User: The target is an antibiotic biosynthesis monooxygenase from Actinomycetes.

Target sequence: MSVIRARAVNQGRSADWAEAKATAGQMVDLARDFDGVHYYEMYVDEAEHRLVNLAEYADEAAWRAWIQANRPLGSQLMTTVDVIAMEVYGELSPELRASIMSYTAATTYPRLAG

Starting binder: SEEDRPLVEYMRELLEEDRRRLAEAESAEDRRVIEMLARRVANAAANISIMMDAAGPDDPDPDFIRLLEAAEELLARVEEYLRQ

Structure prediction before any mutation:
């Protein structure tokens, strides 16, 4: 199975910014030793209240396992931010791809070769 | 499932709040707020879909099915407003 990479850009609101950062930090902590997550990083723009997540998963099964483990924190983050970009790279099952594409700013990029 | 009940309740409350906000924005004819709500609801629906799909195709949780249906109904309402 091929590696999955994802980039998500999250726009926070001023009132929720402290909570958004705290939740994102907890997600990074959860991911640090999670099997099949190669990296899971959060980057911040304090002036714009923006969080950028960069992550790599061993394969789709690893990503699905991560989604399940992260459900409470991910759902909490969703209450504090608006997803303004979601880019996913790699080969995805049609079902998971369809779910990702339901985000308004989502794009998927299958592998060209190799 | 029983593990998901607090999460399901939390997400249901968020959708109910968004429904109330939409009704207010429709009455005020506040298109900017309605566009913001459209993005929030679409992202909520996508998140619910991803969580359901990640759990596997067999025996989907009926609470998540109801959440997704509620989110999709709200999104359809917003999209119809924005078409005008």
């Amino acid at each position: 199975m091929s590696v999955i990479r994802a980039r998500a850009v999250n726009q926070g609101r001023s009132a929720d910014w402290a909570e958004a950062k705290a939740t994102a930090g907890q997600m990074v902590d959860l991911a640090r030793d999670f099997d099949g997550v190669h990296y899971y990083e959060m980057y911040v723009d304090e002036a714009e209240h923006r969080l950028v997540n960069l992550a790599e998963y061993a394969d789709e099964a690893a990503w699905r396992a991560w989604i399940q483990a992260n459900r409470p924190l991910g759902s909490q983050l969703m209450t504090t931010v608006d997803v303004i970009a979601m880019e996913v790279y790699g080969e995805l099952s049609p079902e998971l791809r369809a779910s990702i594409m339901s985000y308004t700013a989502a794009t998927t990029y299958p592998r060209l070769a190799g | 499932s029983e593990e998901d009940r607090p999460l399901v309740e939390y997400m249901r409350e968020l959708l109910e709040e968004d429904r109330r906000r939409l009704a207010e924005a429709e009455s005020a004819e506040d298109r900017r707020v309605i566009e913001m709500l459209a993005r929030r609801v679409a992202n909520a629906a996508a998140n619910i879909s991803i969580m359901m799909d990640a759990a596997g195709p067999d025996d989907p949780d009926p609470d998540f099915i109801r959440l997704l249906e509620a989110a999709e109904e709200l999104l359809a309402r917003v999209e119809e407003y924005l078409r005008q």

All structures and binding outcomes here are computational predictions rather than measurements.

How does the binder mutation D4N fare?

Advisor: It scores below the starting design, which stays as the template. The mutation removes a negative charge from helix 1, but neither version is placed reliably on the target, so contacts cannot explain the drop.

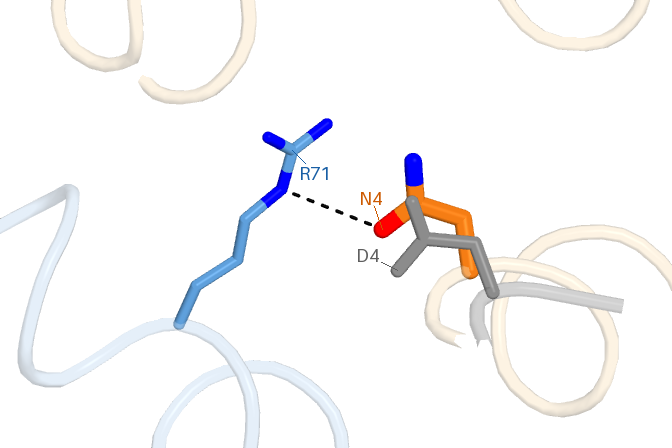
D4N near target R71, with the old binder overlaid on the new pose, the old side chain gray, the new one orange and the target blue. Throughout, dashed lines are the polar contacts of just the one model drawn; the discussion ignores those that don't recur across predictions.

User: What about A44D/S49Y/A54F/A55S?

Advisor: Predicted affinity falls. Helix 2 gains an acid, two aromatic rings and a serine, and still finds no dependable position on the target.

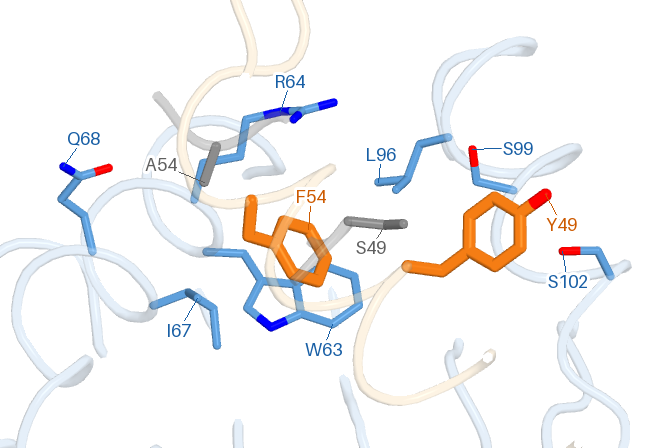
A54F and S49Y, with target residues including W63, R64, I67 and S99.

User: And M51F?

Advisor: This candidate also scores below the template. A rigid ring replaces a flexible side chain in helix 2, but the binding mode remains too uncertain to interpret.

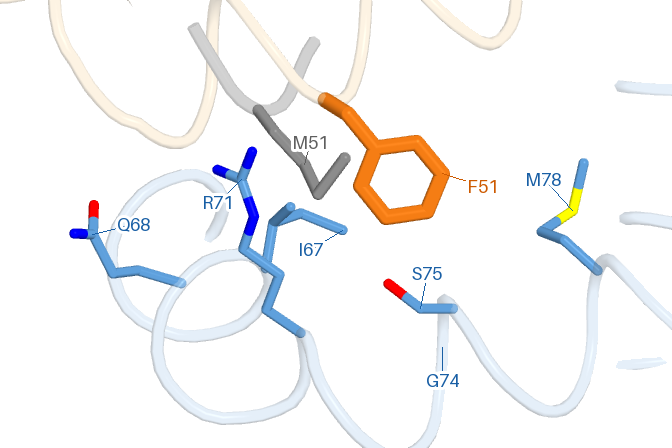
M51F, with target residues including I67, R71 and M78.

User: What does A28P do?

Advisor: Predicted affinity rises sharply, and this becomes the template. Binder P28 has no consistent contact with the target, so the benefit is presumably indirect. Proline restricts the backbone and often suits a helix's first turn, so it may steady the start of helix 2.

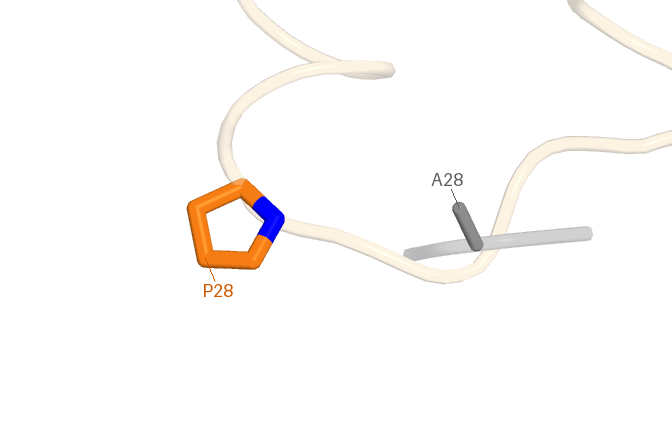
A28P, with the old binder overlaid on the new pose and no target residue close enough to draw.

User: How about D53Y?

Advisor: It scores above the template and is carried forward. Binder D53, in helix 2, forms a salt bridge with target R64 and lies against E95 and S99. Tyrosine gives up the bridge but keeps a backbone hydrogen bond to R64, adds a hydrogen bond to target E60, and nestles among E60, R64, E95, L96 and S99. Broader packing and one less acid beside E95 probably outweigh the loss.

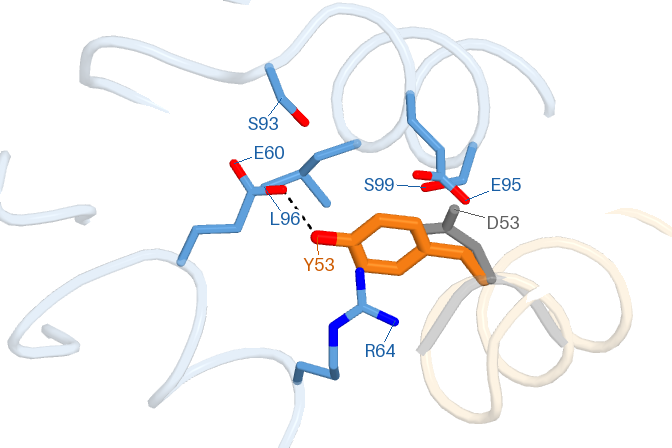
D53Y, with target E60, R64, S93, E95, L96 and S99.

User: What happens with S1R?

Advisor: Predicted affinity holds about level, and the template stays. Binder S1 only grazes target R71, while arginine rests against it. Repulsion between the positive charges may cancel the added contact.

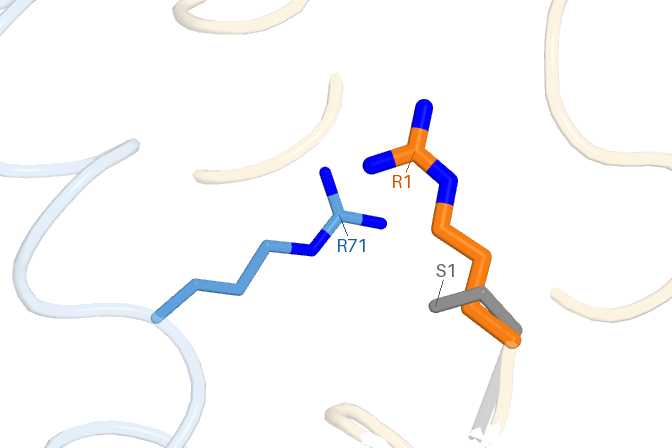
S1R beside target R71.

User: And N43D/A46K/M51N/A54M?

Advisor: This scores far below the template. Binder N43 hydrogen-bonds to the backbone of target V83 and packs against M78, D82 and Y103. Aspartate loses that bond and most of the packing, plausibly because it lacks the amide donor and repels D82. Binder K46 and N51 keep their predecessors' partners, while M54 reaches target L96 and binder Y53 loses target E60. No single mutation can be blamed.

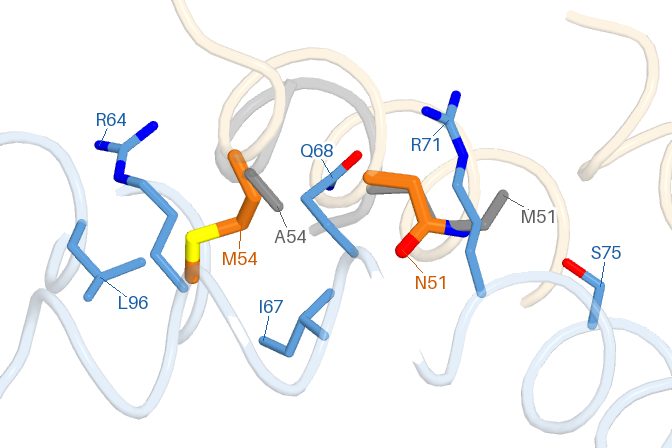
A54M and M51N, with target residues including R64, I67, R71 and L96.

User: How does Y10F do?

Advisor: Predicted affinity falls. Either ring on helix 1 sits against target T79, but phenylalanine lacks the hydroxyl that hydrogen-bonds to target R13, which suggests that this bond matters.

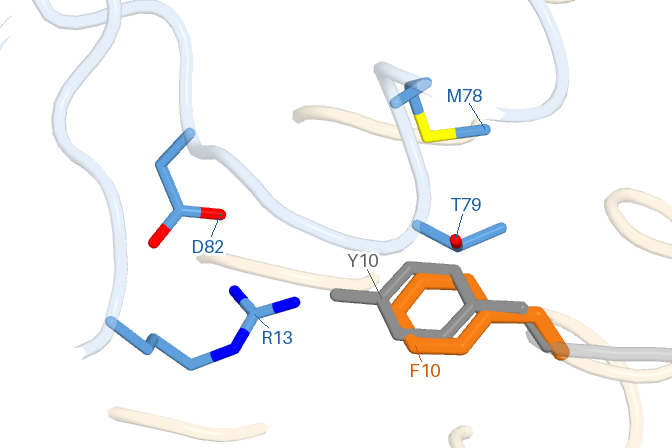
Y10F, with target R13, M78, T79 and D82.

User: What about A54I?

Advisor: It scores below the template. Binder A54 touches target I67 and makes backbone hydrogen bonds to R64 and Q68. Isoleucine still touches I67 and Q68 but loses the bond to Q68, and contacts shift as far away as helix 1. Its branched side chain may keep the binder from seating closely.

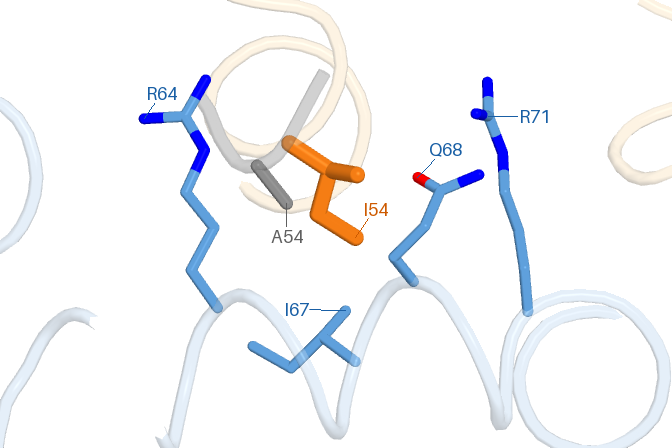
A54I, with target R64, I67, Q68 and R71.

User: And L7F/A46L/S49G/Y53N?

Advisor: Predicted affinity falls steeply. The binder shifts, with F7 meeting target M78 instead of S75, and binder L46 leaving target S102 and Y103 for V83, A105 and A106. Binder N53 offers just a hydrogen bond to target S99 in place of tyrosine's broad contact. That loss probably contributes, and glycine may loosen helix 2, but the effects cannot be separated.

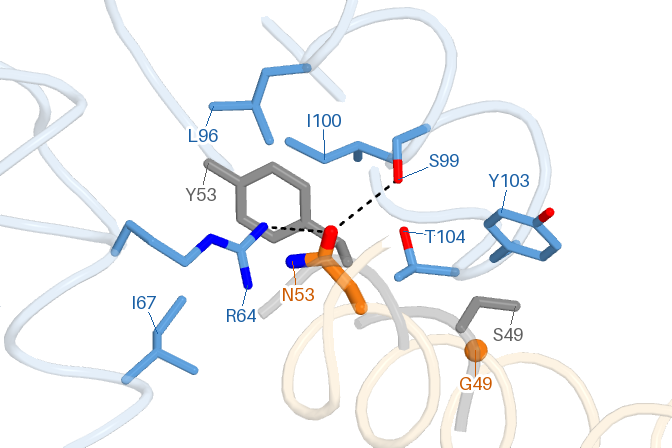
Y53N and S49G, with the old binder overlaid on the new pose and target residues including R64, S99 and Y103.

User: What does E3I do?

Advisor: The candidate scores below the template. Both side chains touch target P72. Elsewhere, binder L7 gains target M78 and T79, while binder D4 and R40 lose target R71 and R13, respectively. These mixed changes offer no clear cause.

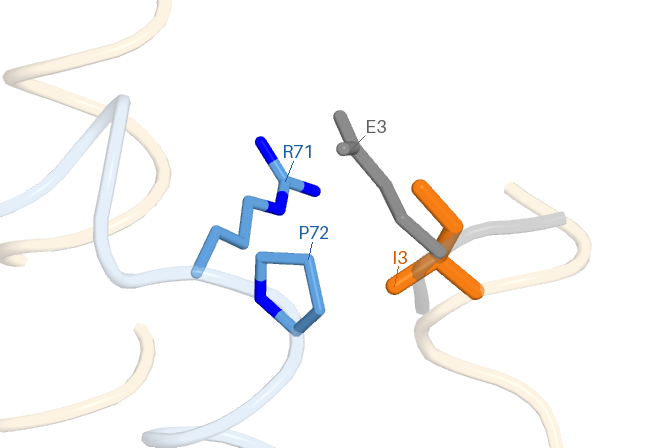
E3I beside target R71 and P72.

User: And E3D?

Advisor: It scores about level with the template and is not kept. The shorter acid preserves both the charge and the contact with target P72. Binder Y53 gains a hydrogen bond to target R64, without evident benefit.

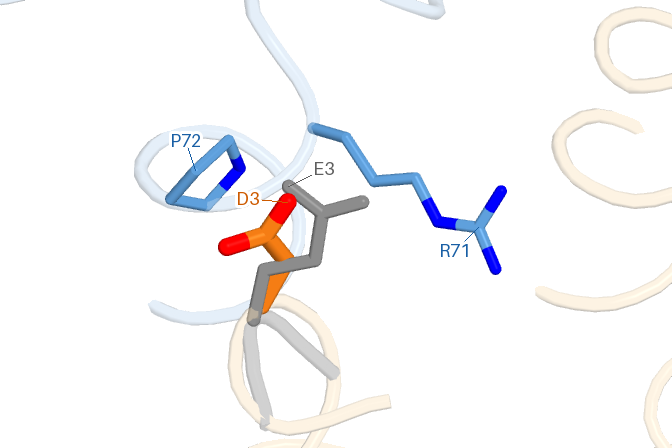
E3D beside target R71 and P72.

User: How about A54R?

Advisor: There is a large fall in predicted affinity. Where alanine fits against target R64, I67 and Q68, arginine leaves the binder without a reliable placement. Its bulk and its positive charge near R64 are both plausible causes.

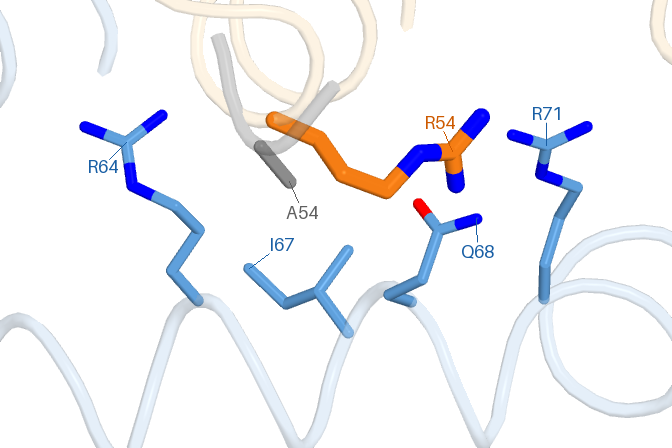
A54R, with target R64, I67, Q68 and R71.

User: What happens with L7Y/R40N/N47L/A54L?

Advisor: It scores far below the template. Binder Y7 adds contact with target M78, and binder N40 lets go of target R13. Leucine cannot make binder N47's hydrogen bond to target Y103. Binder L54 reaches target W63 and L96 but loses the backbone bonds to R64 and Q68, and binder N43 switches from target V83 to T104. The disrupted hydrogen bonds may outweigh the new packing, though no mutation is isolated.

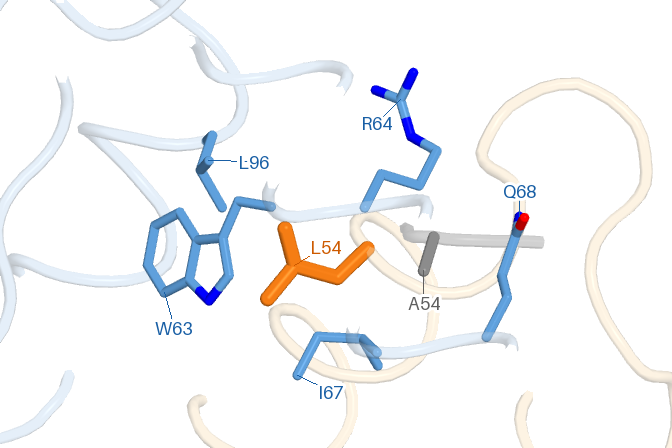
A54L, with target W63, R64, I67, Q68 and L96.

User: And E3P/D4N/A38G/M51L?

Advisor: Predicted affinity rises, and all four mutations join the template. Binder P3 keeps the contact with target P72, adding packing against R71 and a backbone hydrogen bond to S75. Binder N4 gives up aspartate's salt bridge with R71, and position 38 makes no lasting target contact either way. Binder residue 51 moves from target R71 to M78, which binder L7 now touches too. Closer seating of helix 1 and nonpolar packing around M78 may explain the gain, but the credit belongs to the set.

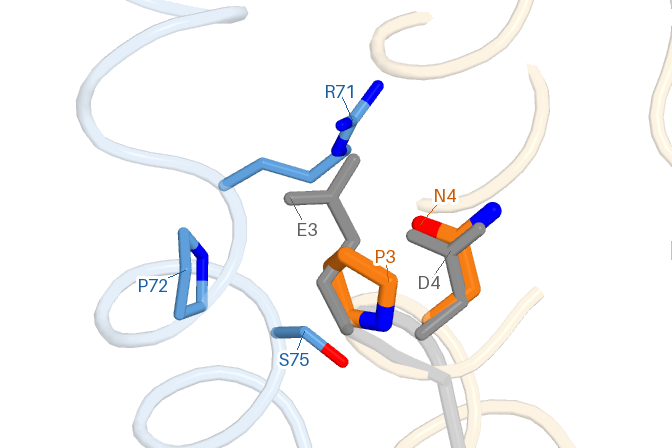
E3P and D4N, with target R71, P72 and S75.

User: What about E69R?

Advisor: Predicted affinity is essentially unchanged, so the template stands. This helix 3 position has no stable target contact with either charge, which probably explains the indifference.

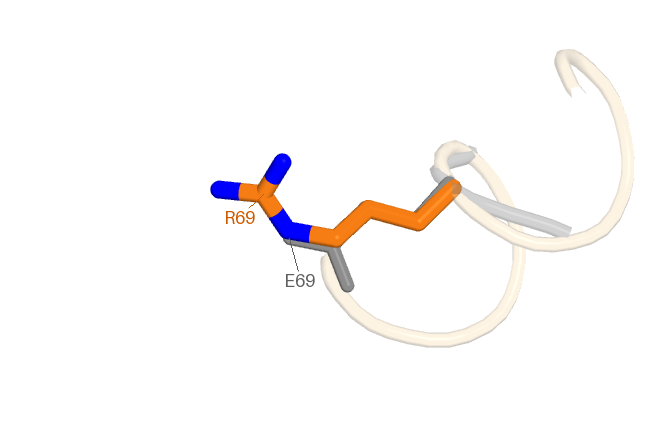
E69R, with no target residue close enough to draw.

User: Which design is best overall, and what does this target want from a binder?

Advisor: The best carries E3P/D4N/A28P/A38G/M51L/D53Y. It scores far above the start and has a confidently predicted interface.

Its sequence is: SEPNRPLVEYMRELLEEDRRRLAEAESPEDRRVIEMLGRRVANAAANISILMYAAGPDDPDPDFIRLLEAAEELLARVEEYLRQ

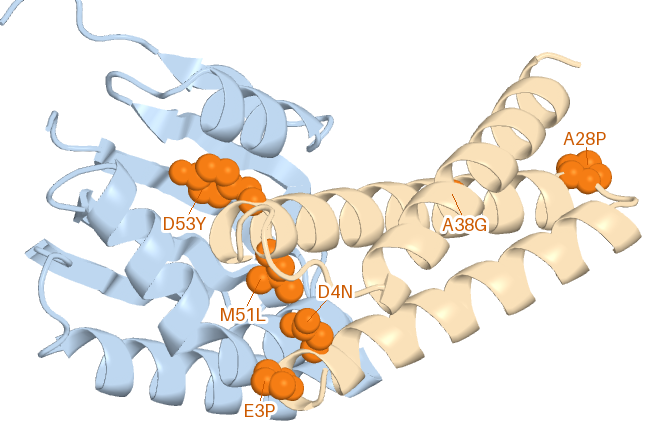
The final complex, with the target pale blue, the binder pale orange and side chains that differ from the start as orange spheres.

The predictions favor an interface built on binder helices 1 and 2. Single mutations give the clearest support for tyrosine at 53, lying between target E60, R64 and L96, and tyrosine at 10, whose hydroxyl reaches target R13. They also support a small alanine at 54, against target I67 and Q68, and proline at 28, outside the interface.

Other preferences rest on modelled contacts and combined mutations. Binder N43 and N47 supply neutral amides that hydrogen-bond to the target's V83 backbone and to Y103, respectively. Nonpolar side chains add packing, with binder P3 on target R71 and P72, binder L7 and L51 on target M78, and binder A46 and I50 around target Y103.

The predictions disfavor bulk at binder position 54, where every larger residue tried, alone or in combination, scores below its template. They also argue against removing the hydroxyl at 10, placing isoleucine at 3 and, less certainly, replacing the amides at 43 and 47 or the ring at 53.